Substitutions in a minibinder against an HTH AsnC-type protein

The target is an HTH AsnC-type domain-containing protein from Pseudomonadota.

Target sequence: MPSLDRYDRQLLRLLQQDASQSVKQLAEAVNLSTTPCWKRLKRLADEGYIRARVALLDPEKLGLGLSVFVQVKTQRHNNAWLEDFARKVMSFEEVVEFYRMSGEWDYMLRVVVRDIAAYDAFYKRLIASVDGLSDISSNFAMEQIKNTTALPIDY

Starting binder: MIVELIRLVRKSRREFRQLMRIFRRFARDEGVPVSDLDDAAASVIEGDDYVYVSLKVGRHSLSLVLRRR

Structure prediction before any mutation:
């Protein structure tokens, strides 16, 4: 996208790895003086390129290392049902990713729980909350080999 | 087939009991007699350190892995 120049992309790459760096540290890393670096960072934030500043937590240390990928099919395809379904799924704290899918399955969720019993408790609440699901597939992740929030902005 | 899992996954007995509770509930929800769970499209694949379980009862399907040792 030609709206970002090389300095902008370098700053965004650095921020994705460590957002606690000072403006001085960032300026030195991209070969800018502090004032122009600060102005770029402010513009990037004001224009919405930086969505949030948050801490990333270790799920294994918190006992939340189990991911379950849930795919569902629905018999209901009207807009009112879809809006209500999405609102209900979004209310579950266990659901950390939620996608409307092309292909055989209509939606995909990534559900994070402590163990199988916690997943079953979530599953019962999901089924009780939503009518019209015709097939539900729960696939437990065997291993999380890679999980990153970093976007590939080297281009 | 599911009953045979207890011999294969000695270290995962708590998880086995939780899994059996889930299967019984799936069966009840779908109107399948609990005695027929071994006939309900179950797949068990043994690996060196793991046992892979895939089950389908009506509209519910579940796949996971249990440690053998």
């Amino acid at each position: 996208m030609p709206s970002l120049d090389r300095y902008d992309r370098q700053l965004l790459r650095l921020l994705q790895q460590d957002a606690s760096q000072s403006v001085k540290q960032l300026a030195e890393a991209v070969n800018l003086s502090t004032t122009p670096c600060w102005k770029r960072l402010k513009r990037l934030a004001d224009e919405g390129y930086i969505r949030a500043r948050v801490a990333l937590l270790d799920p294994e240390k918190l006992g939340l290392g189990l991911s379950v990928f849930v795919q569902v099919k629905t018999q209901r395809h009207n807009n009112a049902w879809l809006e209500d379904f999405a609102r209900k799924v979004m209310s579950f704290e266990e659901v950390v990713e939620f996608y409307r899918m092309s292909g055989e399955w209509d939606y995909m969720l990534r559900v994070v729980v402590r163990d199988i019993a916690a997943y079953d408790a979530f599953y019962k609440r999901l089924i009780a909350s939503v009518d019209g699901l015709s097939d539900i597939s729960s696939n437990f992740a065997m291993e999380q080999i890679k999980n990153t929030t970093a976007l590939p902005i080297d281009y | 087939m599911i009953v045979e899992l207890i011999r294969l996954v000695r270290k995962s007995r708590r998880e086995f009991r939780q899994l059996m509770r889930i299967f019984r509930r799936f069966a009840r929800d779908e109107g399948v007699p609990v005695s027929d769970l071994d006939d309900a499209a179950a797949s068990v694949i043994e690996g060196d350190d793991y046992v892979y379980v895939s089950l389908k009862v009506g509209r519910h399907s579940l796949s996971l892995v249990l440690r053998r040792r």

All structures here are computed, so every effect on binding is a prediction, not a measurement.

In the Tyr52Arg and Leu62Ala variant, predicted recognition of the target is poorer than in the starting design, our first reference. The binder's Tyr52 lies against target Met142, and its Leu62 against target Phe140. Arginine finds no steady partner and alanine only grazes Ser138 and Phe140, so lost hydrophobic contact is a plausible cause. The salt bridge from binder Arg14 to target Asp115 also goes, as does the hydrogen bond from binder Ser63 to target Asn139.

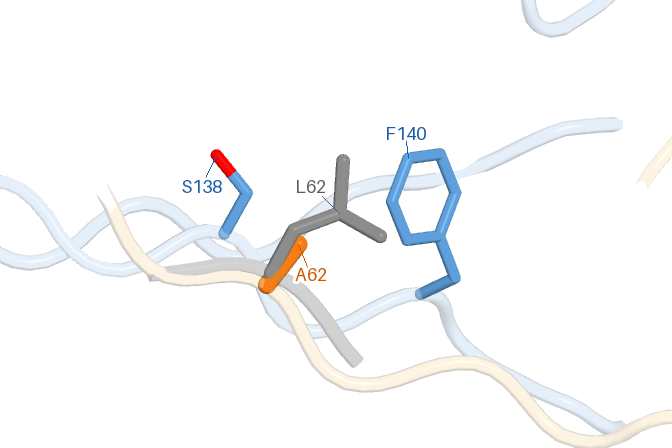
Leu62Ala beside target Ser138 and Phe140, with the old side chain gray, the new one orange and target residues blue. The close-ups each come from a single predicted structure, whose polar contacts are dashed; the discussion ignores those that don't recur across predictions.

Predicted affinity following Ile22Tyr, Arg59Gly and Ser63Glu turns out much lower, with no reliable placement of the binder. In the reference, binder Ile22 rests against target Asp120, while binder Arg59 and Ser63 make backbone hydrogen bonds along the target strand from Ile136 to Phe140. A flexible glycine or a charged glutamate could disturb that pairing, but the effects cannot be separated.

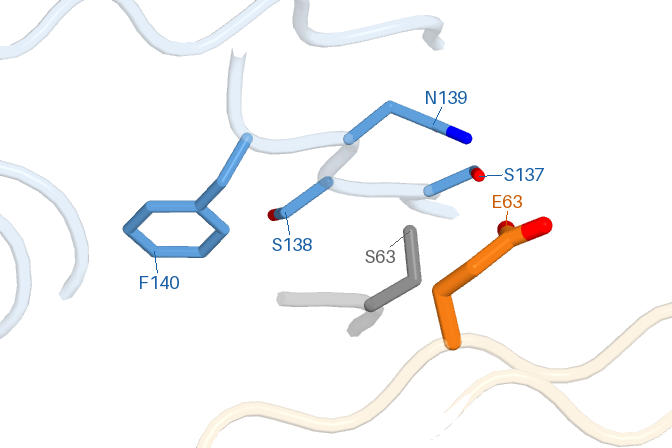
Ser63Glu with target Ser137, Ser138, Asn139 and Phe140.

Once Arg25Gly, Phe26Leu and Arg59Glu are made, the binder is expected to grip far more loosely than the reference, and its pose is uncertain. Glycine removes the salt bridge from binder Arg25 to target Asp120 and may weaken the binder's second helix. Leucine shrinks the side chain facing target Tyr123, and glutamate puts negative charge near target Asp135.

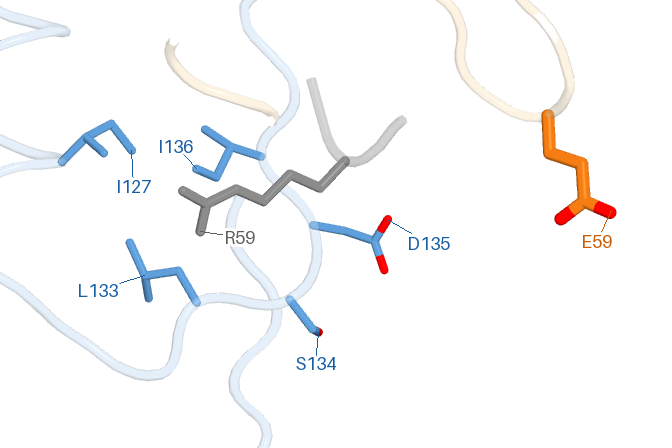
Arg59Glu, laid onto the earlier design's pose, with target Ile127 and Leu133 through Ile136.

Take Tyr52Met with Arg59Thr. The pair badly hurts predicted binding and leaves no trustworthy complex. Methionine replaces the ring touching target Met142, and threonine is probably too short to copy arginine's hydrogen bond to the backbone of target Leu133. Either could matter.

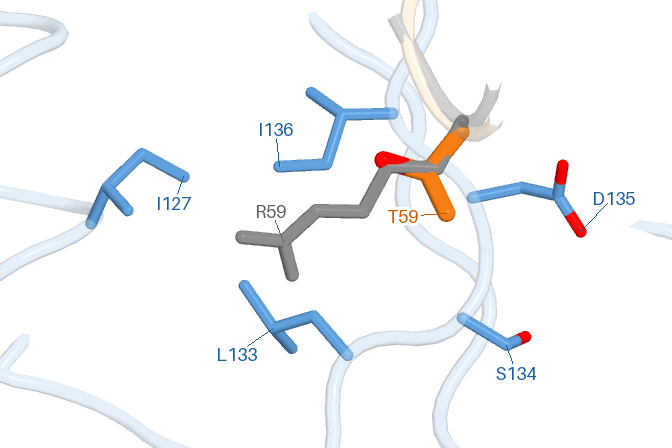
Arg59Thr with target Ile127 and Leu133 through Ile136.

Glu15Gly, Gln18Met and Ser61Trp make predicted binding weaker, again without a dependable pose. Binder Glu15 and Gln18 sit against target Ile116, and binder Ser61 pairs with the backbone of target Ile136 and Ser138. Tryptophan may crowd that strand junction, and glycine may loosen the helix.

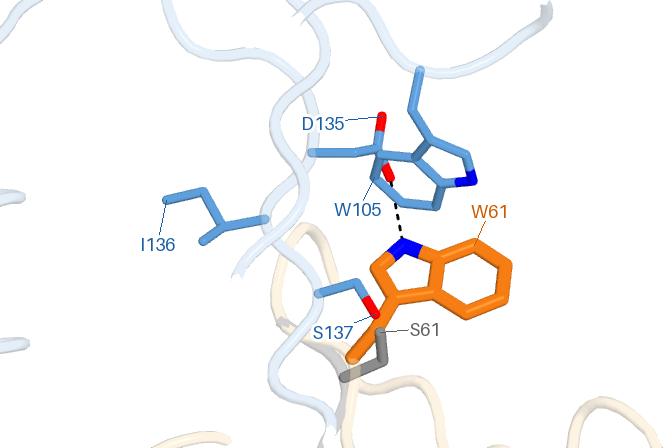
Ser61Trp with target Trp105, Asp135, Ile136 and Ser137.

Arg25His, Arg59Ala and Ser63Lys may render the binder much less potent in predicted binding. With the docking unresolved, we can only reason from the old contacts. Histidine is a poor stand-in for arginine opposite target Asp120, alanine offers little to target Ser134, and lysine replaces the small hydroxyl that bonds to target Asn139.

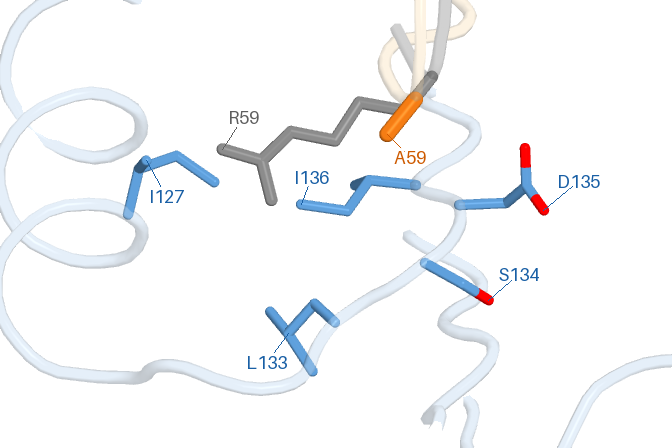
Arg59Ala with target Ile127 and Leu133 through Ile136.

In the Val3Ala and Ser12Gly variant, predicted recognition is improved, and this becomes the reference. Neither binder position, one in the first helix and one in a loop, holds a steady target contact before or after. The binder even loses the salt bridges from Arg14 and Lys56 to target Asp115 and Asp135, and Tyr52's contact with target Met142. The contacts do not explain the gain.

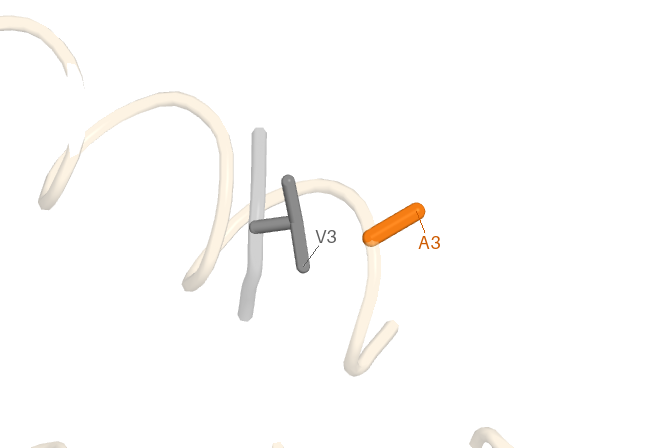
Val3Ala, with the old binder laid onto the new pose and no target residue near enough to draw.

Predicted affinity following Arg25Asn, Leu62Phe and Ser63Ala turns out far lower, and the binder has no convincing position. Asparagine cannot form the salt bridge to target Asp120, and alanine cannot keep the side-chain hydrogen bond to target Asn139. Phenylalanine may also be too bulky where leucine meets target Ser138 and Phe140.

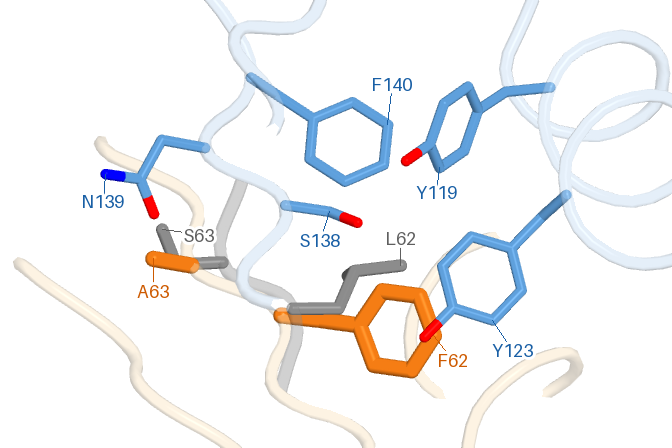
Ser63Ala and Leu62Phe with target Tyr119, Tyr123, Ser138, Asn139 and Phe140.

Once Arg25Lys, Lys56Leu and Val65Glu are made, the modelled grip is much looser and the pose doubtful. Lysine keeps the charge facing target Asp120, though with different reach, and binder Lys56 only brushes target Asp135 in the reference. Replacing valine with a charge against hydrophobic target Met142 is a reasonable suspect, but it is not tested alone.

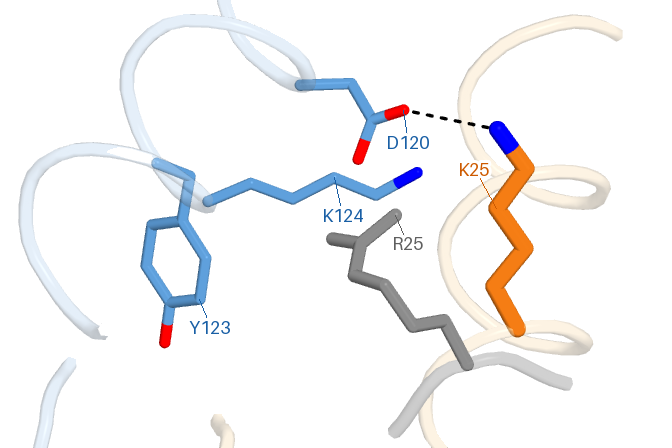
Arg25Lys with target Asp120, Tyr123 and Lys124.

Now take Ile22Leu, Ser43Glu and Arg59Ile. Together they help predicted binding, and all are carried forward. Binder Leu22 still meets target Asp120, and position 43 has no steady target contact either way. Binder Ile59 gives up arginine's hydrogen bond to target Leu133 but nestles against Leu133 and Ser134, keeping the backbone pairing with Ile136. Binder His60 gains contact with target Ile127, while binder Leu64 loses target Ile116. Arginine is thus dispensable at 59, and a sizeable hydrophobic side chain may suit this spot.

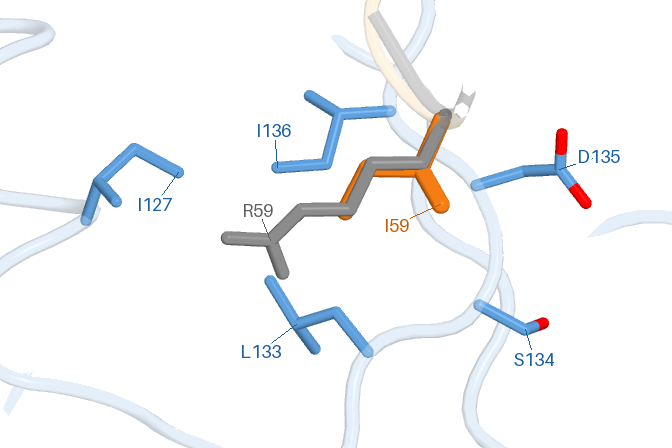
Arg59Ile with target Ile127 and Leu133 through Ile136.

Arg13Tyr and Leu22Met make predicted binding weaker. Binder Met22 reaches target Tyr119 as well as Asp120, while loop position 13 has no steady partner as either residue. The added contact does not account for the decline.

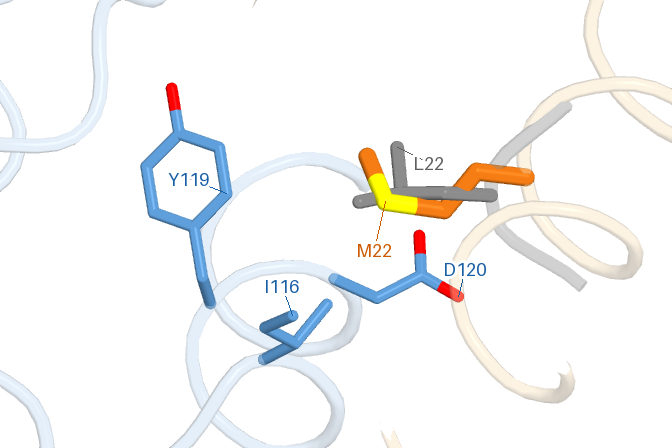
Leu22Met with target Ile116, Tyr119 and Asp120.

Arg13Tyr and Leu22Met, joined by Pro33Asp, may likewise leave the binder less potent than the reference in predicted binding. Neither loop position, 13 or 33, engages the target. Binder Met22 extends to target Tyr123, and binder Leu19 and Ser61 pick up target Phe140 and Ser137. However, Ser61 loses a hydrogen bond to target Ile136, and binder Leu62 leaves target Ser138 and Phe140, which might offset those additions.

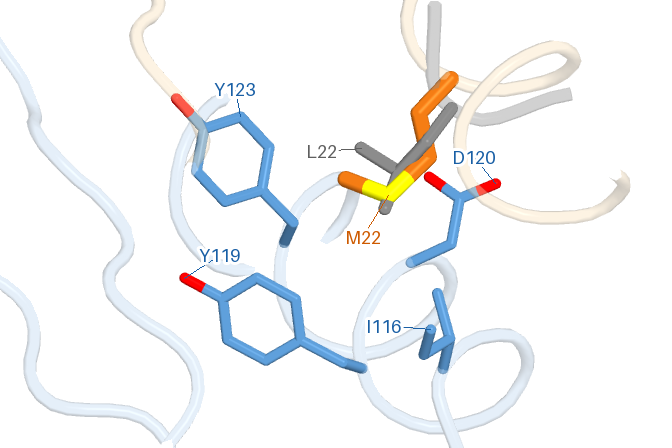
Leu22Met with target Ile116, Tyr119, Asp120 and Tyr123.

In the Ile6Arg and Val51Ile variant, predicted recognition is about equal to that of the reference, which stays in place. Neither position, in the binder's first helix and second strand, contacts the target steadily. A new contact between binder Tyr50 and target Met142 brings no evident benefit.

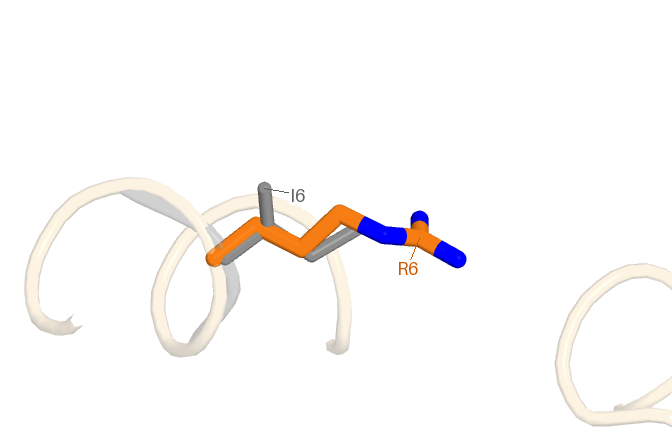
Ile6Arg, with no target residue close enough to show.

Predicted affinity following Leu22Met, Phe26Leu and Ala42Val turns out higher, giving a new reference. Binder Met22 spreads across target Tyr119, Asp120 and Tyr123, Leu26 keeps the contact with Tyr123, and position 42 stays off the interface. Binder Arg14 regains its salt bridge to target Asp115, which binder Gln18 now hydrogen-bonds too. Meanwhile binder Glu15 leaves target Ile116, Leu62 leaves target Ser138, and Ser61 loses a hydrogen bond to target Ile136. Flexible methionine and a smaller neighbour may fit the tyrosines well together. Both also occur in poorer variants, so their value may depend on context, and no single substitution earns the credit.

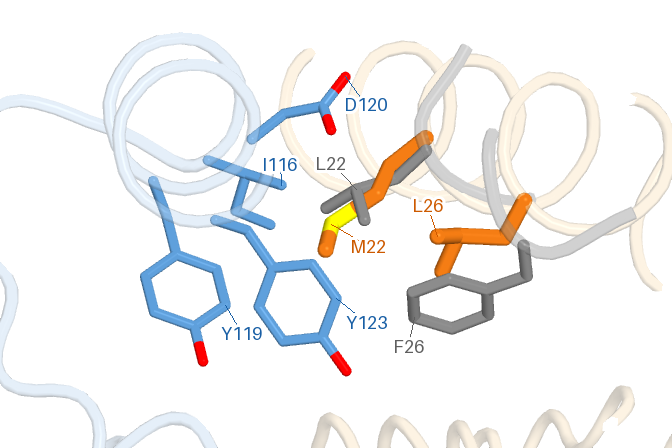
Leu22Met and Phe26Leu with target Ile116, Tyr119, Asp120 and Tyr123.

Once Leu26Ala and Arg67Asp are made, the binder is expected to grip far more loosely. Alanine no longer reaches target Tyr123, and aspartate, replacing an arginine with no steady partner, just skims target Met142. Binder Arg14 and Gln18 lose target Asp115, though binder Glu15 returns to target Ile116. Position 26 probably needs more hydrophobic bulk, although the charge reversal at 67 may contribute.

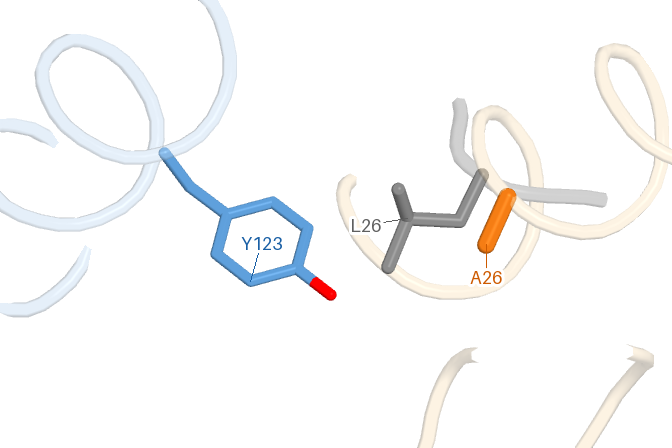
Leu26Ala beside target Tyr123.

Consider Arg14Tyr with Ser61Pro. They severely hurt predicted binding, and no credible pose emerges. Tyrosine cannot form the salt bridge to target Asp115. Proline lacks the backbone NH used in strand pairing, so it likely disrupts the bonds to target Ile136 and Ser138.

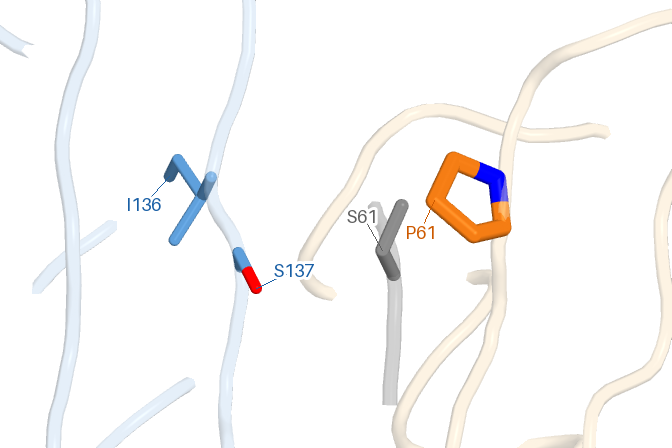
Ser61Pro, laid onto the earlier design's pose, with target Ile136 and Ser137.

The best design overall carries Val3Ala, Ser12Gly, Ile22Met, Phe26Leu, Ala42Val, Ser43Glu and Arg59Ile. Its predicted binding is far better than the starting design's, and its interface is modelled with confidence.

Final binder: MIAELIRLVRKGRREFRQLMRMFRRLARDEGVPVSDLDDAAVEVIEGDDYVYVSLKVGIHSLSLVLRRR

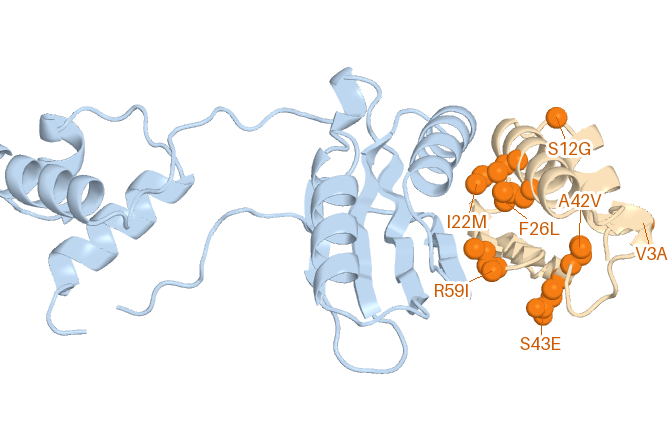
The final complex, with the target pale blue, the binder pale orange and side chains that differ from the start as orange spheres.

The predictions favor a binder that pairs a strand with target Ile136 through Phe140 and lays a helix against target Asp115 through Lys124. Along the binder's strand and the loop before it, they favor isoleucine at 59, histidine at 60 against target Tyr123 and Ile127, and small serines at 61 and 63, the latter bonding to target Asn139. Binder Leu19 and Leu64 supply hydrophobic cover for target Phe140, and binder Tyr50 and Val65 for target Met142. On the helix, the preferred arrangement has Arg14 and Gln18 at target Asp115, Arg25 at target Asp120, and medium hydrophobic side chains at 22 and 26 against the target's tyrosines.

The predictions argue against proline or bulky residues at binder positions 61 to 63, charge at 63 or 65, trimming 26 or 62 to alanine, and replacing Arg25. Because every variant combines substitutions, these remain inferences about each position.